Substitutions in a nanobody against an Acinetobacter DUF4268 protein

The target was a DUF4268 domain-containing protein from Acinetobacter: MDMLSQFTQWVNKQSAIAKQQGFMIEINIHESYFTQIFLDNDEFIAEITFWKNYNLFHVEILSTCSEEHLYINSGEYDPNIKFSDFFSDFLERLQLKNEYDFN

The starting nanobody, numbered sequentially rather than by an antibody scheme, was: EVQLVESGGGLVQPGGSLRLSCTTSTSLSSLLYIGWYRQAPGKQRELVASIVGDDELDYADSMKGRFTISRDNARNTVFLEMNNLTTEDTAVYYCNAILVSASRLLLSYWGQGTQVTVSS

In silico complex, binder last:
């Protein structure tokens, strides 16, 4: 299973958690190209986009009220790090639990 | 930095039509993706239609047959033609573009949006 497909599976799991915490979710899957998830609530407007070639990602968080950029990062995903760990700063800034939220 | 400017929104009666434009500050051929999203107050942002790569068109299932996405490369403009509009189509419409920079960064840009209001 390629990395984009693994990301899409992770996004589907993470979206269920986010919905339980009150986020509105939209997931756009373009097989063999990219997967994009939007996570919005009354405080945050957020996105992750993951592109197949070179496993590139873009993350962004805006404040819903001010539309100010609270967090932006782009780069290449490191396959030696689990998605939940790699995107942990993004999830923490959204106050989201991840799929491994034990202890 | 890429700038996106939407236009063509407005007030229209149910059953009417509008054509939205999204003009980019860069060549459309340099984009990996350009698409239209919409968001009504209190509702989730949703995909309407997009162009992936050169010519792959993608439409949300609920939009098929009513909406058409197209482009004019010479004017760096992508269009959304909307037909048979209903009040459920009332929203702010945004364009989104995705590209890879020379430094291999995946970048996502949004326009400010254009309001579409369907009201009798």
């Amino acid at each position: 299973m390629d990395m984009l497909s693994q990301f899409t599976q992770w996004v589907n799991k993470q979206s269920a958690i986010a919905k339980q915490q009150g986020f509105m979710i939209e997931i756009n899957i373009h097989e063999s190209y990219f997967t994009q998830i939007f996570l919005d609530n009354d405080e945050f407007i957020a996105e992750i986009t993951f592109w197949k070639n070179y496993n590139l990602f873009h993350v962004e968080i805006l404040s819903t009220c001010s539309e100010e950029h609270l967090y932006i990062n782009s780069g290449e995903y490191d396959p030696n790090i689990k998605f939940s760990d790699f995107f942990s700063d993004f999830l923490e800034r959204l106050q989201l639990k991840n799929e491994y939220d034990f202890n | 930095e890429v700038q996106l400017v939407e236009s063509g929104g407005g007030l229209v009666q149910p059953g009417g039509s509008l054509r939205l434009s999204c003009t980019t500050s860069t060549s459309l051929s340099s984009l990996l993706y350009i698409g239209w999203y919409r968001q009504a107050p209190g509702k989730q942002r949703e995909l309407v239609a997009s162009i992936v790569g050169d010519d792959e068109l993608d439409y949300a299932d609920s939009m098929k047959g009513r909406f058409t996405i197209s482009r004019d490369n010479a004017r760096n403009t992508v269009f959304l033609e909307m037909n048979n509009l209903t009040t459920e189509d009332t929203a702010v419409y945004y364009c989104n573009a995705i590209l890879v920079s020379a430094s291999r960064l995946l970048l996502s840009y949004w326009g400010q949006g254009t309001q579409v209001t369907v009201s009798s």

Binding was never measured; every structure and outcome here was a computational prediction.

1. The first candidate, V52I/D58K in the binder's CDR2, left predicted binding essentially unchanged. Isoleucine lay against target H30 and Y33, as valine had. Lysine kept the aspartate's contact with H30 and added a hydrogen bond to the backbone of target I29, while binder R45 gained one to the backbone of target A46. These additions brought no clear advantage, and the starting design remained the parent sequence.

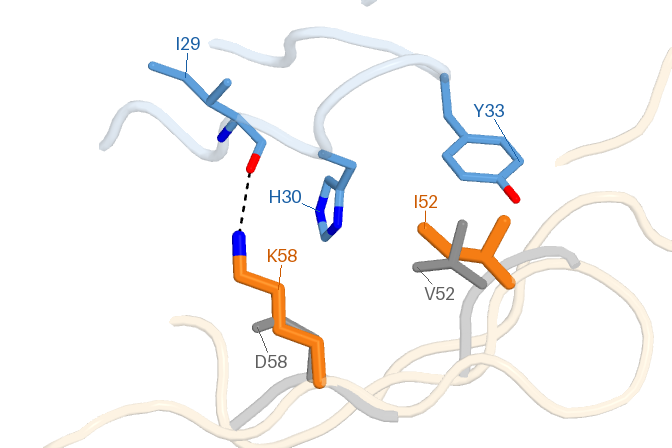
V52I/D58K beside target I29, H30 and Y33, with old side chains in gray, new ones in orange and target residues in blue. The close-ups each come from a single predicted structure, whose polar contacts are dashed; the text counts only contacts that most of the models share.

2. N96D/L106Y, both in CDR3, came out far behind in the prediction and was dropped. N96 had only grazed target Q36, but L106 had nestled among target T49, W51, L56, F57 and H58, with backbone hydrogen bonds to H58 and S74. The candidate could not be placed reliably on the target. Tyrosine may have fitted the leucine's site poorly, although either substitution could have been responsible.

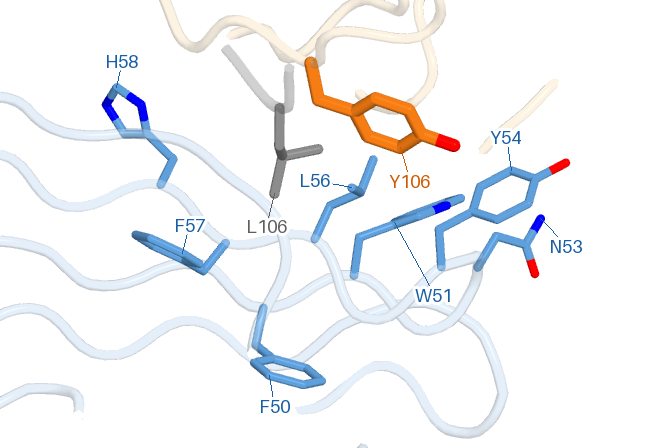
L106Y laid onto the parent's pose, near target W51, L56, F57 and H58.

3. With S108T in CDR3, the modelled interface deteriorated. Serine had hydrogen-bonded to target E47 and rested against H58. Threonine bonded to H58 instead, and the salt bridge between binder R104 and target E76 disappeared. The extra methyl group perhaps shifted the loop away from both glutamates, and serine was kept.

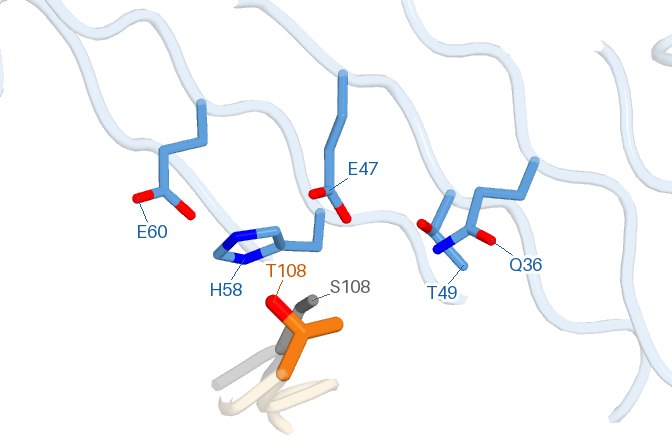
S108T with target Q36, E47, T49, H58 and E60.

4. L105S, also in CDR3, was predicted to diminish binding sharply. Leucine had leaned on target S74, whereas the serine candidate had no dependable binding arrangement. Such a small side chain may have given the loop too little support, but the modest original contact did not explain so large a loss. The parent sequence stood.

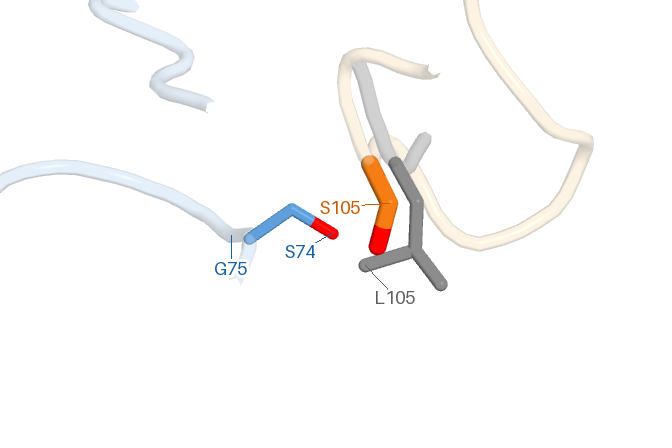
L105S next to target S74 and G75.

5. V52F/R104G, spanning CDR2 and CDR3, was computed to be strongly unfavorable and was set aside. V52 had touched target H30 and Y33, while R104 had lain against target Y54 and formed a salt bridge with E76. The new complex was too uncertain to describe. Glycine removed a charge and probably loosened CDR3, while phenylalanine added bulk, and these effects could not be separated.

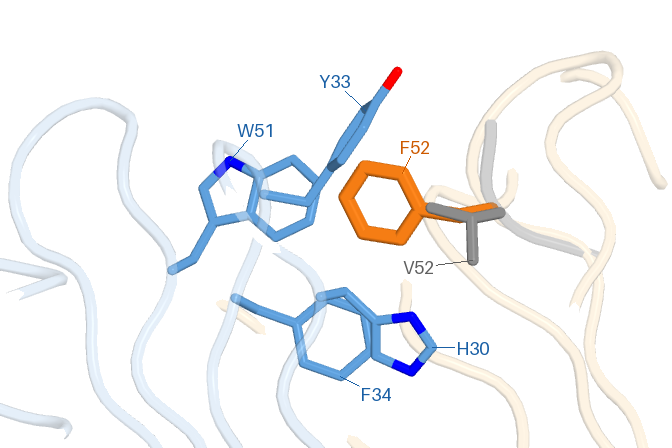
V52F superimposed on the parent's pose, with target H30, Y33, F34 and W51.

6. Predicted binding was reduced by V100I in CDR3, so valine stayed. Both side chains contacted target L56. Isoleucine is just one carbon larger, which might have mattered in a snug space, but the contacts did not reveal the cause.

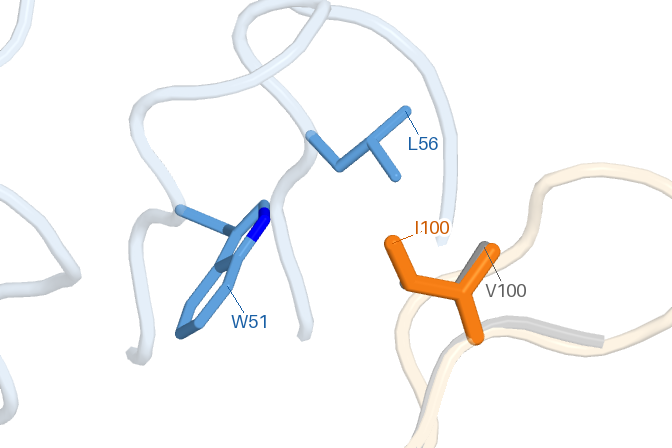
V100I beside target W51 and L56.

7. With D58N/I98K, in CDR2 and CDR3, the modelled interface improved, and this candidate became the parent sequence. Asparagine preserved the aspartate's contact with target H30. At binder position 98, isoleucine's contact with target F34 gave way to a lysine that lay along T49 and formed a salt bridge with E47. Binder Y33 and V52 now reached target W51, and binder Q44 met target D40. In exchange, binder Y33 left target H30, and hydrogen bonds were lost from binder Y37 to target N28 and from binder S108 to target E47. Giving that glutamate a positive partner was a plausible source of the gain, though neither substitution was tested alone.

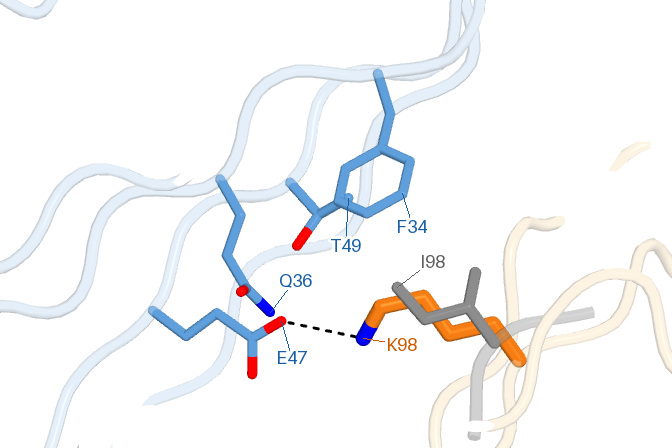
I98K among target F34, Q36, E47 and T49.

8. The CDR3 pair L105F/L107P fell far behind in the prediction and was discarded. L105 had touched target S74, L107 had made no consistent contact, and the candidate's placement was unresolved. Proline restricts the backbone and lacks an amide hydrogen, so it may have disturbed the backbone bonds of neighboring binder L106. The bulkier phenylalanine could also have contributed.

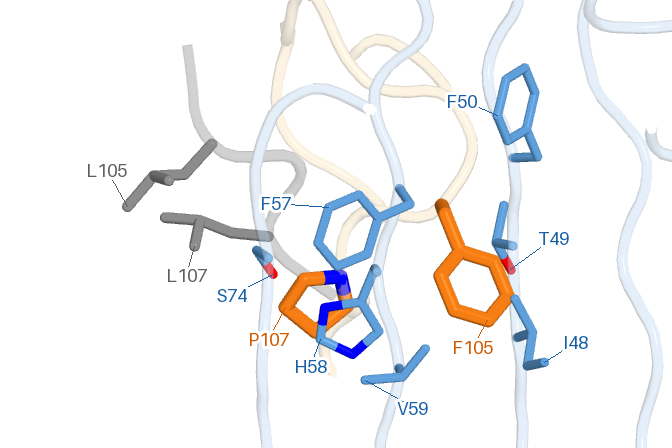
L105F/L107P laid onto the parent's pose, near target T49, F57, H58 and S74.

9. L106Y on its own greatly reduced predicted binding, and leucine was retained. It had fitted against target T49, L56, F57 and H58, with backbone hydrogen bonds to H58 and S74; with tyrosine, no trustworthy complex emerged. This substitution was therefore damaging even without N96D. A long, rigid ring with a polar tip presumably could not sit there while keeping the backbones aligned.

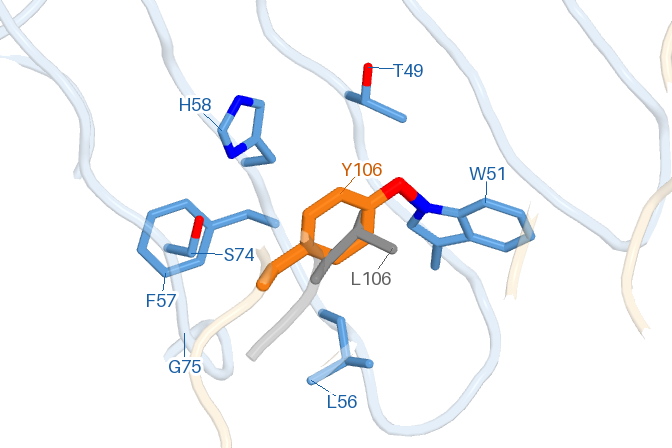
L106Y with target T49, W51, L56, F57, H58 and S74.

10. Y33M/L106S, in CDR1 and CDR3, was computed to be highly unfavorable and was not kept. Binder Y33 had rested on the rings of target F34 and W51, and L106 on the strand around target F57. The new contacts could not be established. Removing an aromatic ring and shrinking leucine to a polar residue probably cost nonpolar surface at both sites, in unknown proportions.

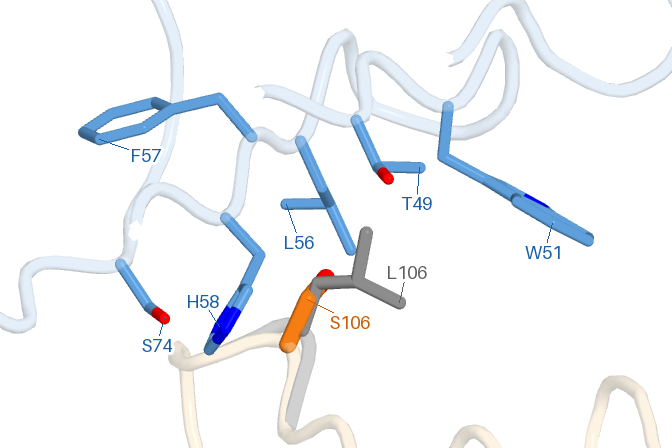
L106S overlaid on the parent's pose, beside target T49, W51, L56, F57 and H58.

11. The modelled interface deteriorated severely with K98L/R104G in CDR3. Leucine made contact with target F34, T49 and W51 but could not replace the lysine's salt bridge to E47. Glycine merely brushed target L56, giving up the arginine's contact with Y54 and its salt bridge to E76. Binder V52 also lost target W51. The paired result suggested that added hydrophobic contact could not make up for the lost charge pairs, and both basic residues stayed.

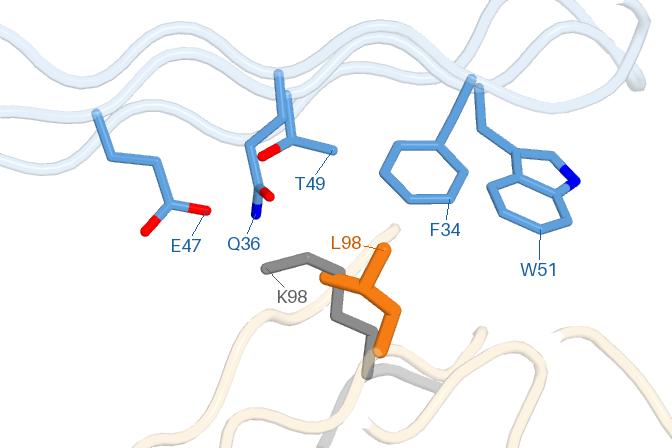
K98L among target F34, Q36, E47, T49 and W51.

12. L32Y/L106M, in CDR1 and CDR3, was predicted to diminish binding greatly, leaving the parent sequence in place. L32 had contacted target W51, and L106 had lain by target T49, L56, F57 and H58. The candidate found no convincing orientation. Methionine is hydrophobic but lacks leucine's branched shape, and tyrosine might have crowded W51, so either could have been at fault.

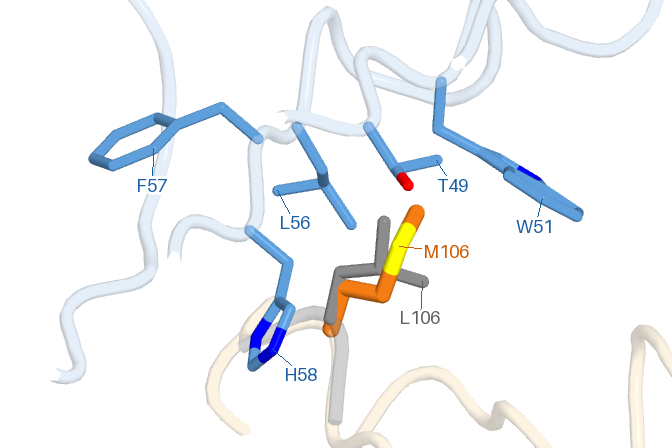
L106M with target T49, W51, L56, F57 and H58.

13. L105D in CDR3 came out ahead in the prediction and was carried forward. Aspartate kept the leucine's contact with target S74 and added a hydrogen bond to it. Polarity alone seemed insufficient, since serine had fared badly here in the starting design. More likely, the carboxylate offered a suitable reach and geometry for S74.

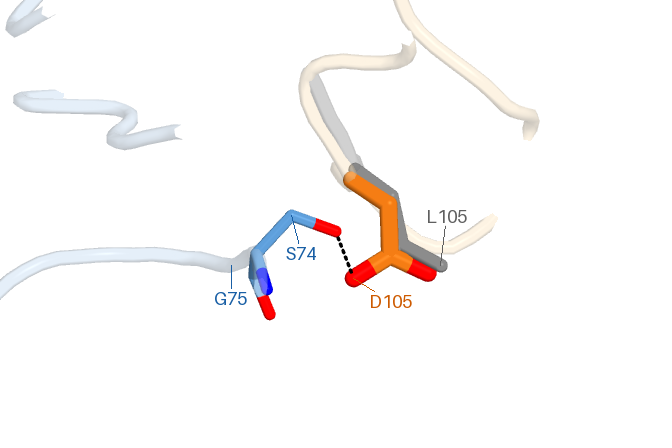
L105D next to target S74 and G75.

14. With V52F alone in CDR2, predicted binding was much reduced, and the candidate was dropped. Valine had sat against target Y33 and W51, but the phenylalanine version could not be positioned with any certainty. Although an aromatic patch can welcome another ring, this loop may have been unable to accommodate the bulk.

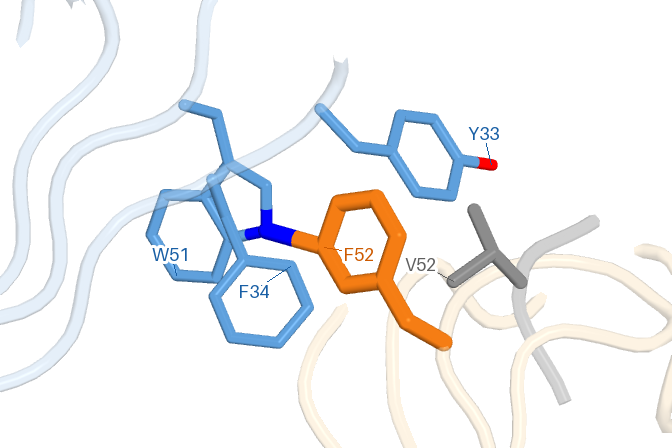
V52F beside target Y33, F34 and W51.

15. R104Y/D105E in CDR3 was computed to be unfavorable and was not adopted. Tyrosine still lay against target Y54 and E76 but lacked the arginine's salt bridge. Glutamate lost the aspartate's hydrogen bond and only skimmed target S74 and G75. Charge at binder position 104 and length at 105 may both have mattered, though the pair did not distinguish them.

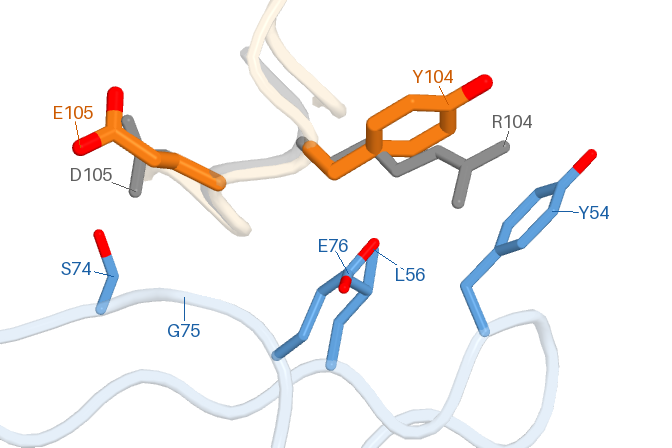
R104Y/D105E with target Y54, L56, S74, G75 and E76.

16. K98Q/L106H, both in CDR3, came out far behind in the prediction, and the parent sequence held. K98 had paired with target E47 and touched T49, while L106 had contacted target L56, F57 and H58, with a backbone hydrogen bond to H58. No reliable binding mode was found. Loss of the positive charge and a polar ring in the leucine's site were both plausible causes.

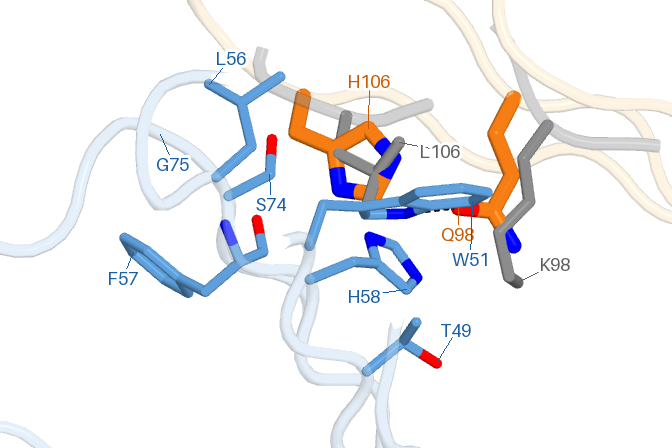
K98Q/L106H near target T49, W51, L56, F57 and H58.

17. V52F/G53D in CDR2 was predicted to boost binding and became the parent sequence. Where valine had reached target Y33 and W51, phenylalanine also engaged H30 and F34. Like the glycine before it, D53 made no lasting target contact, but binder D54 now rested against target Y33 and hydrogen-bonded to it. In the binder framework, Q44 moved its hydrogen bond from the backbone of target F38 to that of M24, and no longer packed against M24 or I25. Because V52F alone had fared badly on the same parent, G53D made the difference, perhaps by reshaping the loop so that the ring fitted. Whether G53D would have helped alone was not tested.

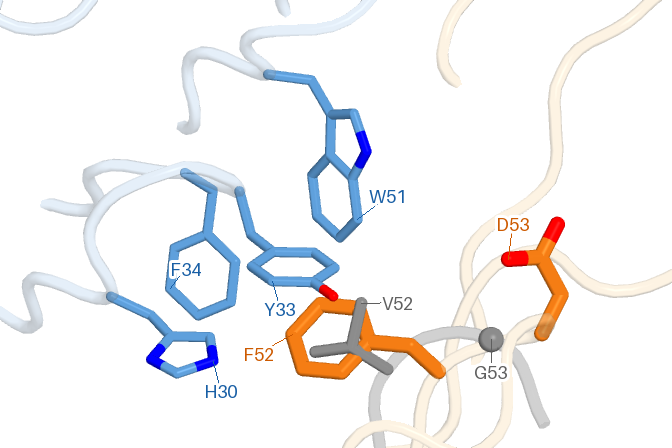
V52F/G53D with target H30, Y33, F34 and W51.

18. With D54S/L107I, in CDR2 and CDR3, the modelled interface deteriorated sharply, and neither substitution was kept. Serine retained the aspartate's hydrogen bond to target Y33 but lost its packing there. Isoleucine gave up the leucine's faint contact with target H58 and S74, and binder D105 no longer sat closely against S74. Binder Q44 regained its earlier contacts with target M24, I25 and F38. Both loops may have loosened, though these small changes did not fully explain the size of the loss.

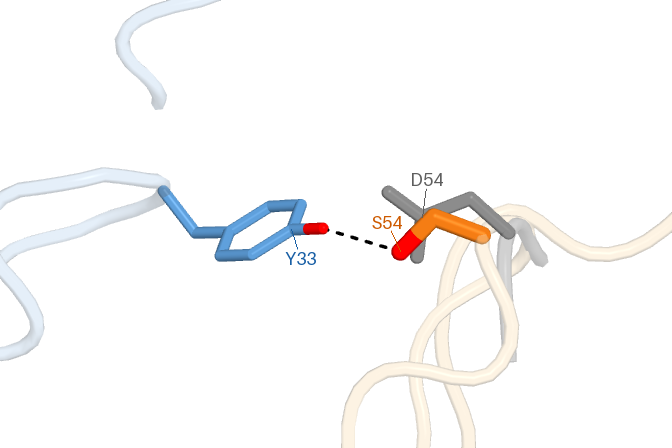
D54S beside target Y33.

The best design was candidate 17, which carried V52F/G53D/D58N/I98K/L105D and came out far ahead of the start in the prediction, with a confidently modelled interface: EVQLVESGGGLVQPGGSLRLSCTTSTSLSSLLYIGWYRQAPGKQRELVASIFDDDELNYADSMKGRFTISRDNARNTVFLEMNNLTTEDTAVYYCNAKLVSASRDLLSYWGQGTQVTVSS

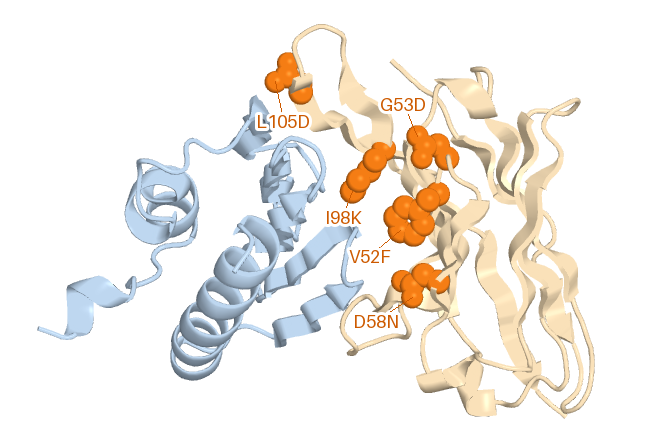
The final complex, with the target in pale blue, the binder in pale orange and side chains that differ from the start as orange spheres.

The predictions favored a CDR3 built around leucine at position 106, set against target W51, F57 and H58 with a backbone hydrogen bond to H58. Around it, they favored positive side chains at 98 and 104 for target E47 and E76, aspartate at 105 for target S74, and the compact V100 and S108. In CDR2, phenylalanine at 52 suited the aromatic patch of target H30, Y33, F34 and W51, but only alongside D53, with binder D54 bonding to target Y33 and binder N58 touching target H30.

Binder L32 and Y33 covered part of the same patch. The framework also took part, although it was never varied: binder Y37, R45 and W110 gathered around target F38, with Y37 bonding to target Q36 and R45 pairing with target D40.

The predictions disfavored every candidate that replaced binder L106 or removed the charge of K98 or R104, though most of those carried a second substitution. They also argued against serine at 105, slightly larger residues at 100 and 108, the D54S/L107I, L105F/L107P and R104Y/D105E pairs, and phenylalanine at 52 while glycine remained at 53.